The target was a DinB-like domain-containing protein from a Chloroflexota bacterium.

Target sequence: MQETLLNNNSPITLLTIDAVKNFQLAVNSVPAPGLGGAIGRLNSVRSTILHIIDQLDCVISIISETEQSFHLNTEIETIDFHKLTSLLNFHSEKIITLCKNITNVKLTQPIQTFTPSIIPSQYNGASCEQLLSWTIAHLFIHTGEISTIAFLMGAQDITLPGKMQASLKKT

Starting binder sequence: MSLRVRNLINYLNYLKNIKRKYGDMSRKTIELIVKGLIEMVKEDEDYSDEDIEILEKAMEKVLR

Here is the predicted structure of the unmutated complex.
């Protein structure tokens, strides 16, 4: 019963899900707007979240061979923070579901060529697994950036996202 | 050490634990992730040469 929930034994899918969830936790640690002096830092958080949404949408579309559903425009760049985090959660759920259902065969298959975008062109013709490994690294770099910004904005429990990241599989 | 560098070291320690748990099954995956991380860090002006040296030493321990 439990083994049928994993379509593969590769740790790449578990690490991708973990990376996505840790990014969401870092975003959720950002203090509410209106904690003093933080407008520039909040704009940096918004830009980073949009960047990650774009990444997730691109990766999902390439692996699933579907059309992208996210396009940056002036309306998206100015939506309120709650709507922005809801959009992040939507794309996060999509890649988590993709990871839960992807097979080992699909993971080893080459991805089709894509037009250069947020994903570096060296991944054209790479395997799905290689694309996910880049996705994990990219997510974690920006998780660290968000965690740093949250600390600078006055988050009192800033070590919680970092400790949660380090302790998810600690033993 | 900056919070940013500390968060990366915590993640590298997590990857080391994953490598220990999954052994050879995870080795290639972890190598690819670590390679991506150092490339991104080296392209970012906000990481000093000292930061990069600290991170490279930690990455060597993960890949060992």
């Amino acid at each position: 019963m439990q083994e049928t929930l994993l379509n593969n034994n590769s740790p790449i899918t578990l690490l991708t899900i973990d990376a996505v969830k840790n990014f969401q936790l870092a975003v959720n640690s950002v203090p509410a707007p209106g904690l003093g002096g933080a407008i520039g830092r909040l704009n940096s958080v918004r830009s980073t979240i949009l960047h990650i949404i774009d990444q997730l949408d691109c990766v999902i579309s390439i692996i699933s061979e579907t059309e992208q559903s996210f396009h940056l425009n002036t309306e998206i760049e100015t939506i309120d923070f709650h709507k922005l985090t809801s959009l992040l959660n939507f794309h996060s759920e999509k890649i988590i579901t993709l990871c839960k259902n992807i097979t080992n065969v699909k993971l080893t298959q080459p991805i089709q060529t894509f037009t250069p975008s947020i994903i570096p062109s060296q991944y054209n013709g790479a395997s799905c697994e290689q694309l996910l490994s880049w996705t994990i690294a990219h997510l974690f770099i920006h998780t660290g950036e968000i965690s740093t910004i949250a600390f600078l904005m006055g988050a009192q429990d800033i070590t919680l996202p970092g400790k949660m990241q380090a302790s998810l599989k600690k033993t | 050490m900056s919070l940013r560098v500390r968060n990366l070291i915590n993640y590298l320690n997590y990857l080391k634990n994953i490598k220990r748990k999954y052994g050879d099954m995870s080795r290639k995956t972890i190598e690819l992730i670590v390679k991506g991380l150092i490339e991104m860090v080296k392209e970012d002006e906000d990481y000093s040469d000292e930061d990069i040296e600290i991170l490279e030493k930690a990455m060597e321990k993960v890949l060992r």

All structures and binding effects reported here were predicted by computation, and none were measured.

## Variant 1: L37→E

L37, in the binder's second helix, packed against target A137 and I141. With L37→E, binding was predicted to be poorer than for the starting design, which remained the reference. The variant could not be placed on the target with confidence. A carboxylate is costly to remove from water, and these nonpolar neighbours probably offered nothing in compensation.

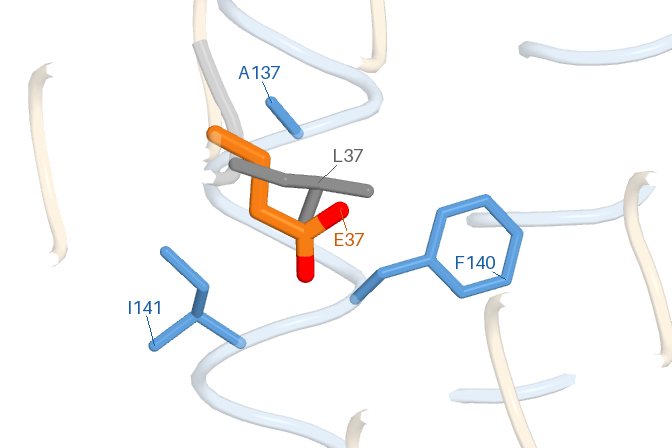
L37→E beside target A137, F140 and I141, with the old side chain in gray, the new one in orange and target residues in blue. Here and below, any dashes link polar atoms that lie close in one sampled model; some don't hold up in repeat predictions, and the text doesn't count them.

## Variant 2: L15→E

Binder L15, in the first helix, had no consistent contact with the target. For L15→E, predicted binding deteriorated sharply relative to the reference, and the replacement was dropped. No reliable binding geometry emerged. The leucine may have supported the packing between the binder's helices, a role that would not appear among its target contacts and that a charged residue would fill poorly.

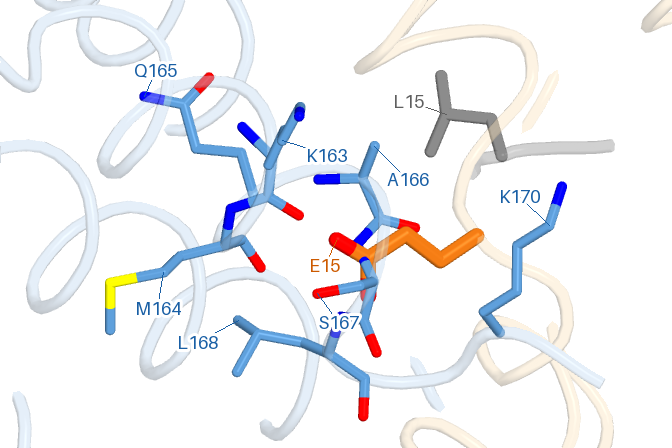
L15→E, with the variant laid onto the earlier design's pose, near target residues including M164, Q165 and L168.

## Variant 3: Y22→V

Y22, late in the binder's first helix, also lacked a steady partner on the target. Benchmarked against the reference, the Y22→V variant ranked about equally for predicted binding and was not retained. The valine reached target P11, but this small nonpolar contact was apparently too little to matter.

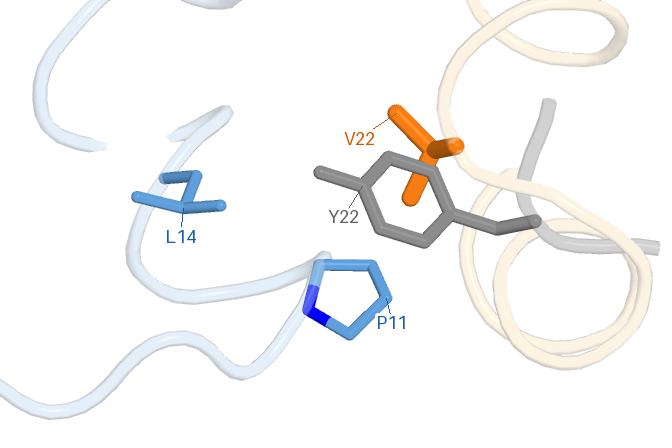
Y22→V shown with target P11 and L14.

## Variant 4: T29→I

T29, in the binder's second helix, lay against target I12. The T29→I variant was predicted to bind far more tightly and became the reference.

The isoleucine packed against both P11 and I12 of the target. Elsewhere, binder Y11 gained contact with target T143, and binder Y14 and L15 with target F140. Isoleucine keeps threonine's branched shape while exchanging its hydroxyl for a larger hydrocarbon group, which probably suited this nonpolar patch and may have seated the first helix more closely.

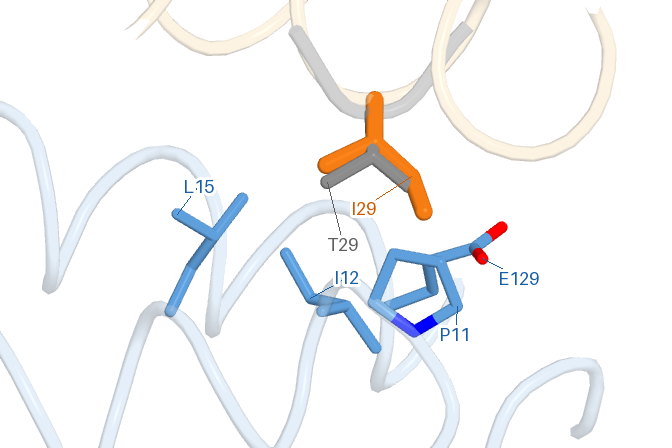
T29→I among target P11, I12, L15 and E129.

## Variant 5: L32→K

Binder L32 rested on target Q130 and S133, in the middle of the second helix's contact face. With L32→K, binding was expected to be much poorer, so the reference stood. The lysine kept Q130 but lost S133. Binder I29 gained contact with target E129, while the salt bridge from binder K28 to E129 disappeared. Although the neighbouring target residues were polar, leucine's compact branched end seemed to fit them better than a flexible, charged chain.

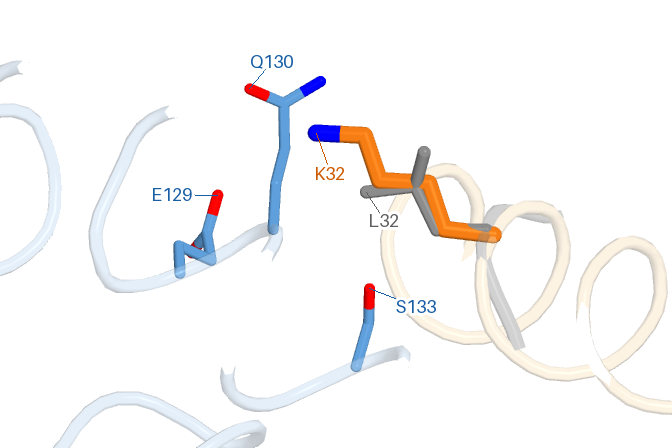
L32→K alongside target E129, Q130 and S133.

## Variant 6: M40→W

M40, near the end of the binder's second helix, packed against target W134, A137 and H138. For M40→W, modelled binding deteriorated, and methionine was kept. The tryptophan still touched H138 but exchanged W134 and A137 for I141 and H142. Binder I29 again met target E129, and the K28 salt bridge was lost. The rigid indole was probably unable to occupy the space that the slender methionine had filled.

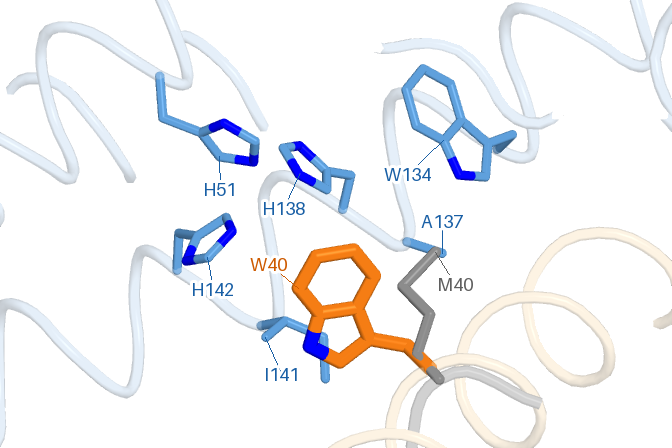
M40→W with target W134, A137, H138, I141 and H142.

## Variant 7: L37→F

In the reference, binder L37 contacted target A137, F140 and I141. Set against it, the L37→F variant ranked far lower for predicted binding and was discarded. The phenylalanine kept the same partners, but binder Y14 and L15 both lost target F140, and binder L32 lost target S133. The larger ring may have wedged the surfaces apart. Together with the glutamate result, this suggested that the site required both nonpolar character and a size close to leucine's.

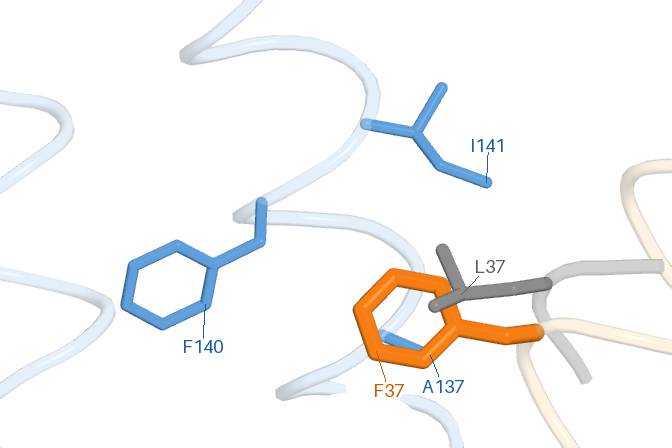
L37→F facing target A137, F140 and I141.

## Variant 8: Y11→G

Y11, in the binder's first helix, packed broadly across target F140, T143, P161 and M164. The Y11→G variant was computed to bind far more weakly than the reference and was set aside.

The glycine only grazed P161. Binder Y14 lost target F140, and both the hydrogen bond from binder N7 to target T148 and the K28 salt bridge disappeared. New contacts from binder R4 to target T148 and from I29 to target E129 did not compensate. Removing the ring probably left a cavity, and glycine may also have loosened the helix.

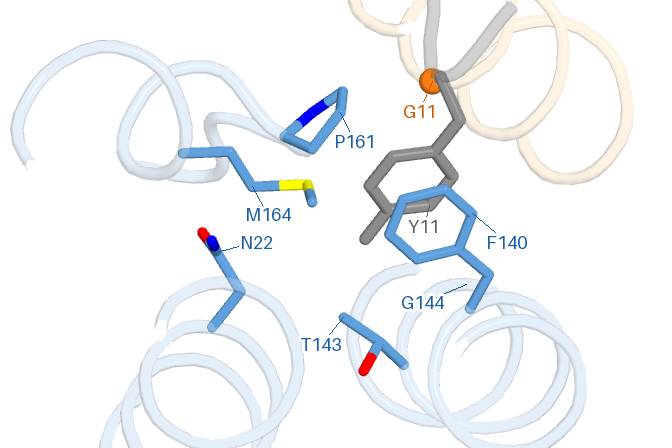
Y11→G amid target N22, F140, T143, P161 and M164.

## Variant 9: L8→P

Binder L8, in the first helix, leaned on target I141. With L8→P, binding was predicted to be much poorer, and the reference was unchanged. The modelling gave no dependable complex. Proline lacks the backbone NH needed for helical hydrogen bonding, so distortion of the helix was a likely cause, although its effect could not be separated from the loss of leucine's contact.

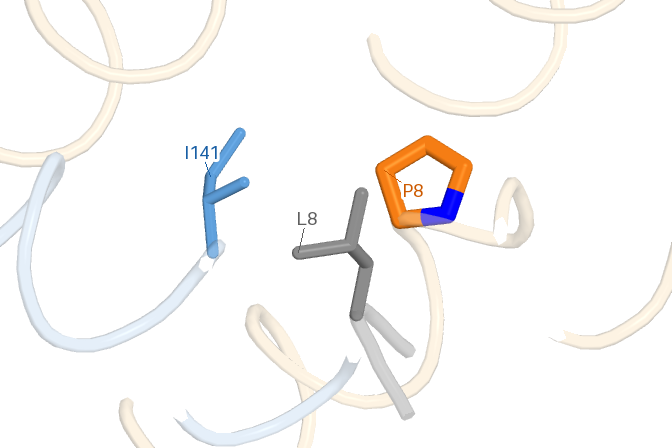
L8→P next to target I141.

## Variant 10: Y22→F

Binder Y22 made only glancing contact with target L14 in the reference. For Y22→F, predicted binding improved, and this design, T29→I/Y22→F, became the new reference. The phenylalanine packed against target P11 and L14. Without its hydroxyl, the ring could probably settle more fully onto these nonpolar residues. Valine, tested on the starting design, had reached only P11, suggesting that reach mattered as well as hydrophobicity.

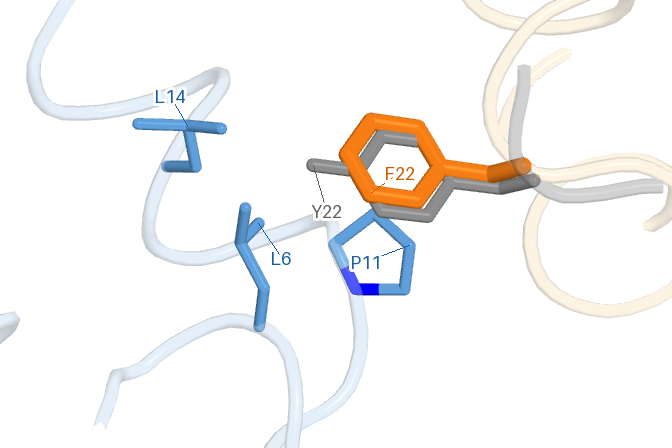
Y22→F near target L6, P11 and L14.

## Variant 11: Y14→M

Y14, in the binder's first helix, packed against target L15, F140, M164 and L168 and formed a hydrogen bond with target D18. Compared with the reference, the Y14→M variant ranked far lower for predicted binding and was not carried forward.

The methionine retained target L15 and F140 and reached Q165, but lost M164, L168 and the hydrogen bond. Binder L15 gained target L15, whereas binder I29, L32 and I33 lost target P11, S133 and A137, respectively. Tyrosine seemed to serve here through both its broad ring and its hydroxyl, neither of which methionine could reproduce.

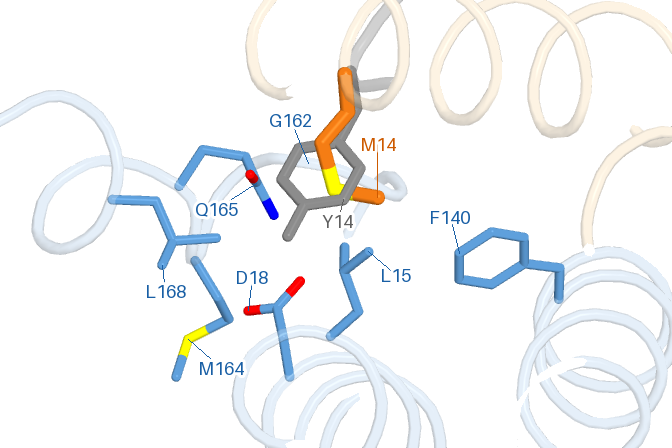
Y14→M with target residues including L15, D18, F140, M164, Q165 and L168.

## Variant 12: I29→F

Binder I29 now contacted target P11, I12 and E129. The I29→F variant was predicted to bind more weakly than the reference, so isoleucine stayed. The phenylalanine touched the same residues, and the contacts therefore did not explain the decline. A branched aliphatic side chain may simply have matched the available space better than a flat, larger ring.

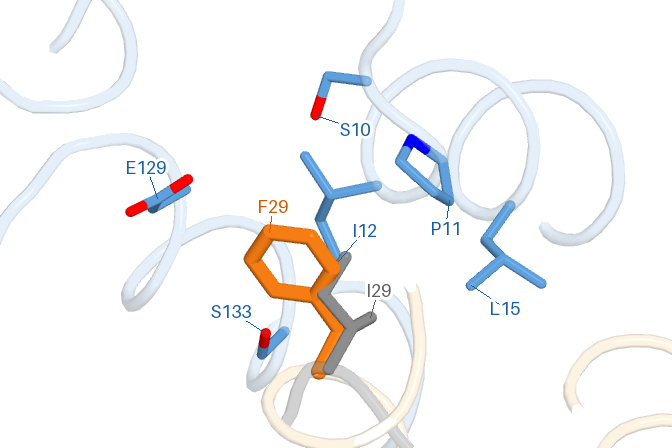
I29→F among target residues including P11, I12, L15 and E129.

## Variant 13: L32→K

Lysine was introduced again at binder position 32, this time in the design carrying F22, where leucine still lay on target Q130 and S133. With L32→K, binding was expected to be poorer, and leucine was retained. The lysine again kept only Q130, with no changes apparent elsewhere. Loss of the S133 contact was common to both lysine variants, making it a more plausible shared cause than disruption of the K28 salt bridge.

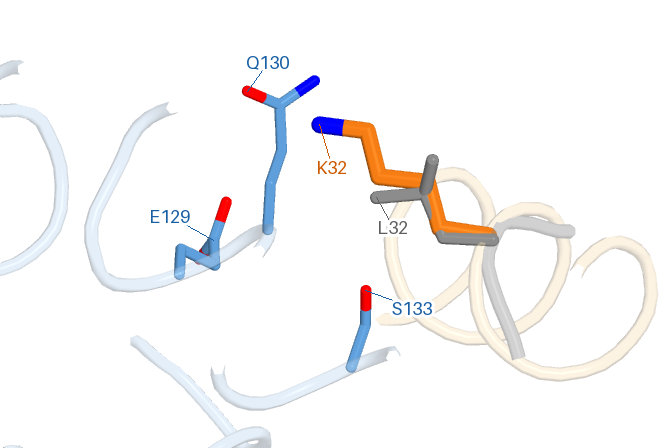
L32→K shown with target E129, Q130 and S133.

## Variant 14: L15→I

Binder L15 packed against target F140 in the current reference. For L15→I, computed binding deteriorated greatly, and the replacement was rejected.

The isoleucine still touched F140, but binder Y14 lost target F140 and L168, and binder L32 lost target S133. Y14 gained packing with target D18, and binder I33 with target I12. Branching nearer the backbone may have displaced the adjacent tyrosine. As with glutamate, the result was consistent with leucine helping to hold the surrounding binder residues in position.

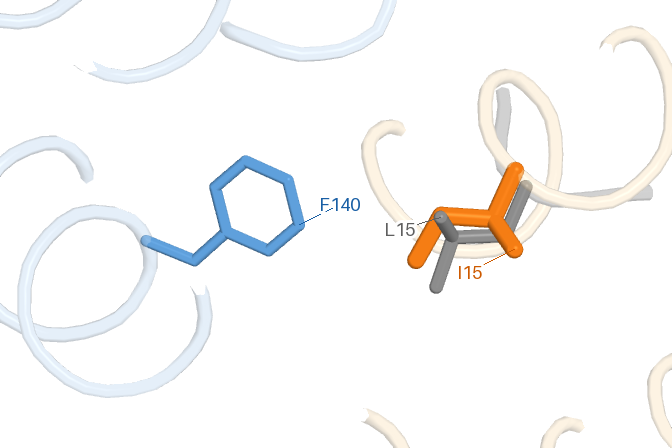
L15→I beside target F140.

## Variant 15: N7→D

N7, in the binder's first helix, packed against target G144 and hydrogen-bonded to its backbone. Judged against the reference, the N7→D variant ranked far lower for predicted binding and was abandoned. Its position on the target was uncertain. Aspartate has nearly the same shape as asparagine but cannot donate a side-chain hydrogen bond, and its charge would probably be unfavourable near a backbone carbonyl and the neighbouring target E145.

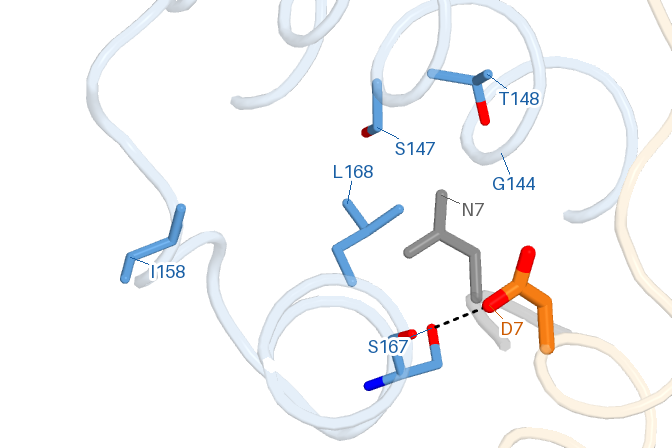
N7→D near target G144, S147, T148 and I158.

## Variant 16: R4→F

R4, near the start of the binder's first helix, only brushed target E145 and T148. The R4→F variant was predicted to bind more weakly, leaving the reference in place.

The phenylalanine packed against both residues, and contacts appeared from binder Y14 to target D18 and from binder K28 and L32 to target E129. However, binder L15 and L37 lost target F140, and binder I29 lost target P11. Added packing at the edge seemed to come at the expense of the nonpolar centre, and any attraction between arginine and E145 would also have been removed.

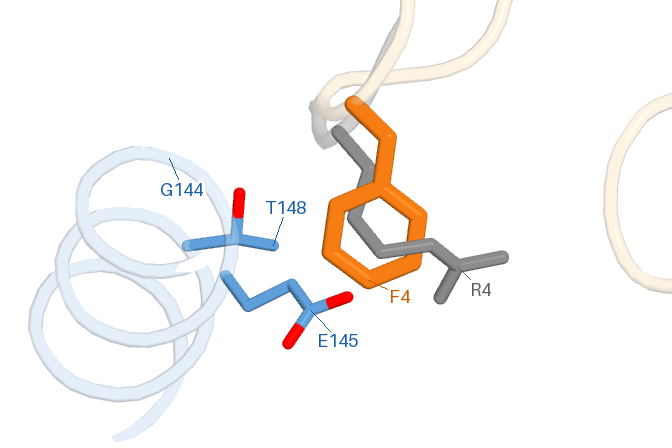
R4→F beside target G144, E145 and T148.

## Variant 17: I33→A

I33, central to the binder's second helix, packed against target S133, I136, A137 and F140. With I33→A, binding was predicted to be much poorer, and isoleucine was kept. No trustworthy arrangement of the complex was obtained. Alanine suits helices well, so the likelier cause was a gap left in the hydrophobic centre of the interface.

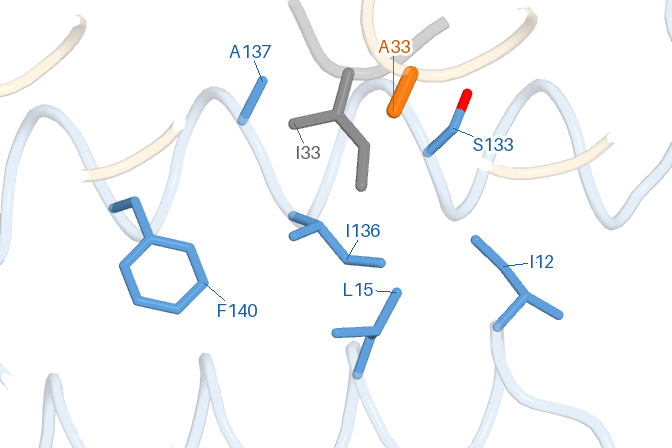
I33→A among target residues including S133, I136, A137 and F140.

## Variant 18: E45→P

E45 lay in the loop after the binder's second helix, without any persistent target contact. For E45→P, predicted binding improved, and the variant became the reference.

The proline made no steady contact either, while binder I29 lost target P11 and binder M40 lost target W134, so the contacts did not account for the gain. Proline may have stiffened the loop. Removing a negative charge may also have helped, since the adjacent binder D44 lay close to target E145.

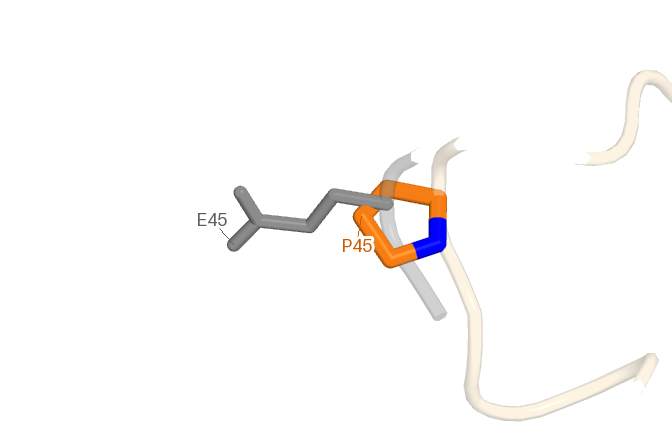
E45→P, with no target residue close enough to be drawn.

## Overall design and preferences of the target

The best design combined Y22→F/T29→I/E45→P. It was predicted to bind far better than the starting design, with a confidently modelled interface.

Final binder sequence: MSLRVRNLINYLNYLKNIKRKFGDMSRKIIELIVKGLIEMVKEDPDYSDEDIEILEKAMEKVLR

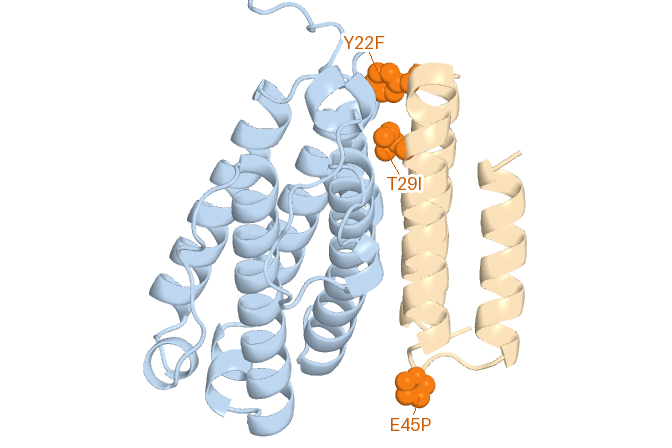
The final complex, with the target in pale blue, the binder in pale orange and the side chains that differ from the start as orange spheres.

The predictions favoured two binder helices closely fitted to a largely nonpolar surface around target A137, F140 and I141. The binder's second helix was best served by isoleucine at 33, leucine at 32 and 37, and flexible methionine at 40. Its first helix favoured leucine at 8 and 15 and tyrosine at 11 and 14, both tyrosines packing on target F140 and M164 and hydrogen-bonding to target N22 and D18, respectively. Binder position 7 preferred a neutral amide to a carboxylate against target G144. At the patch formed by target P11, I12 and L14, the predictions favoured isoleucine at binder position 29 and phenylalanine at 22.

They disfavoured charged replacements at binder positions 7, 15, 32 and 37, aromatic replacements at 4, 29, 37 and 40, truncation at 11 and 33, and even the shift from leucine to isoleucine at 15. Proline was favoured in the loop at 45 but not within the helix at 8. Overall, the modelled target preferred side chains that filled the available space without displacing their neighbours.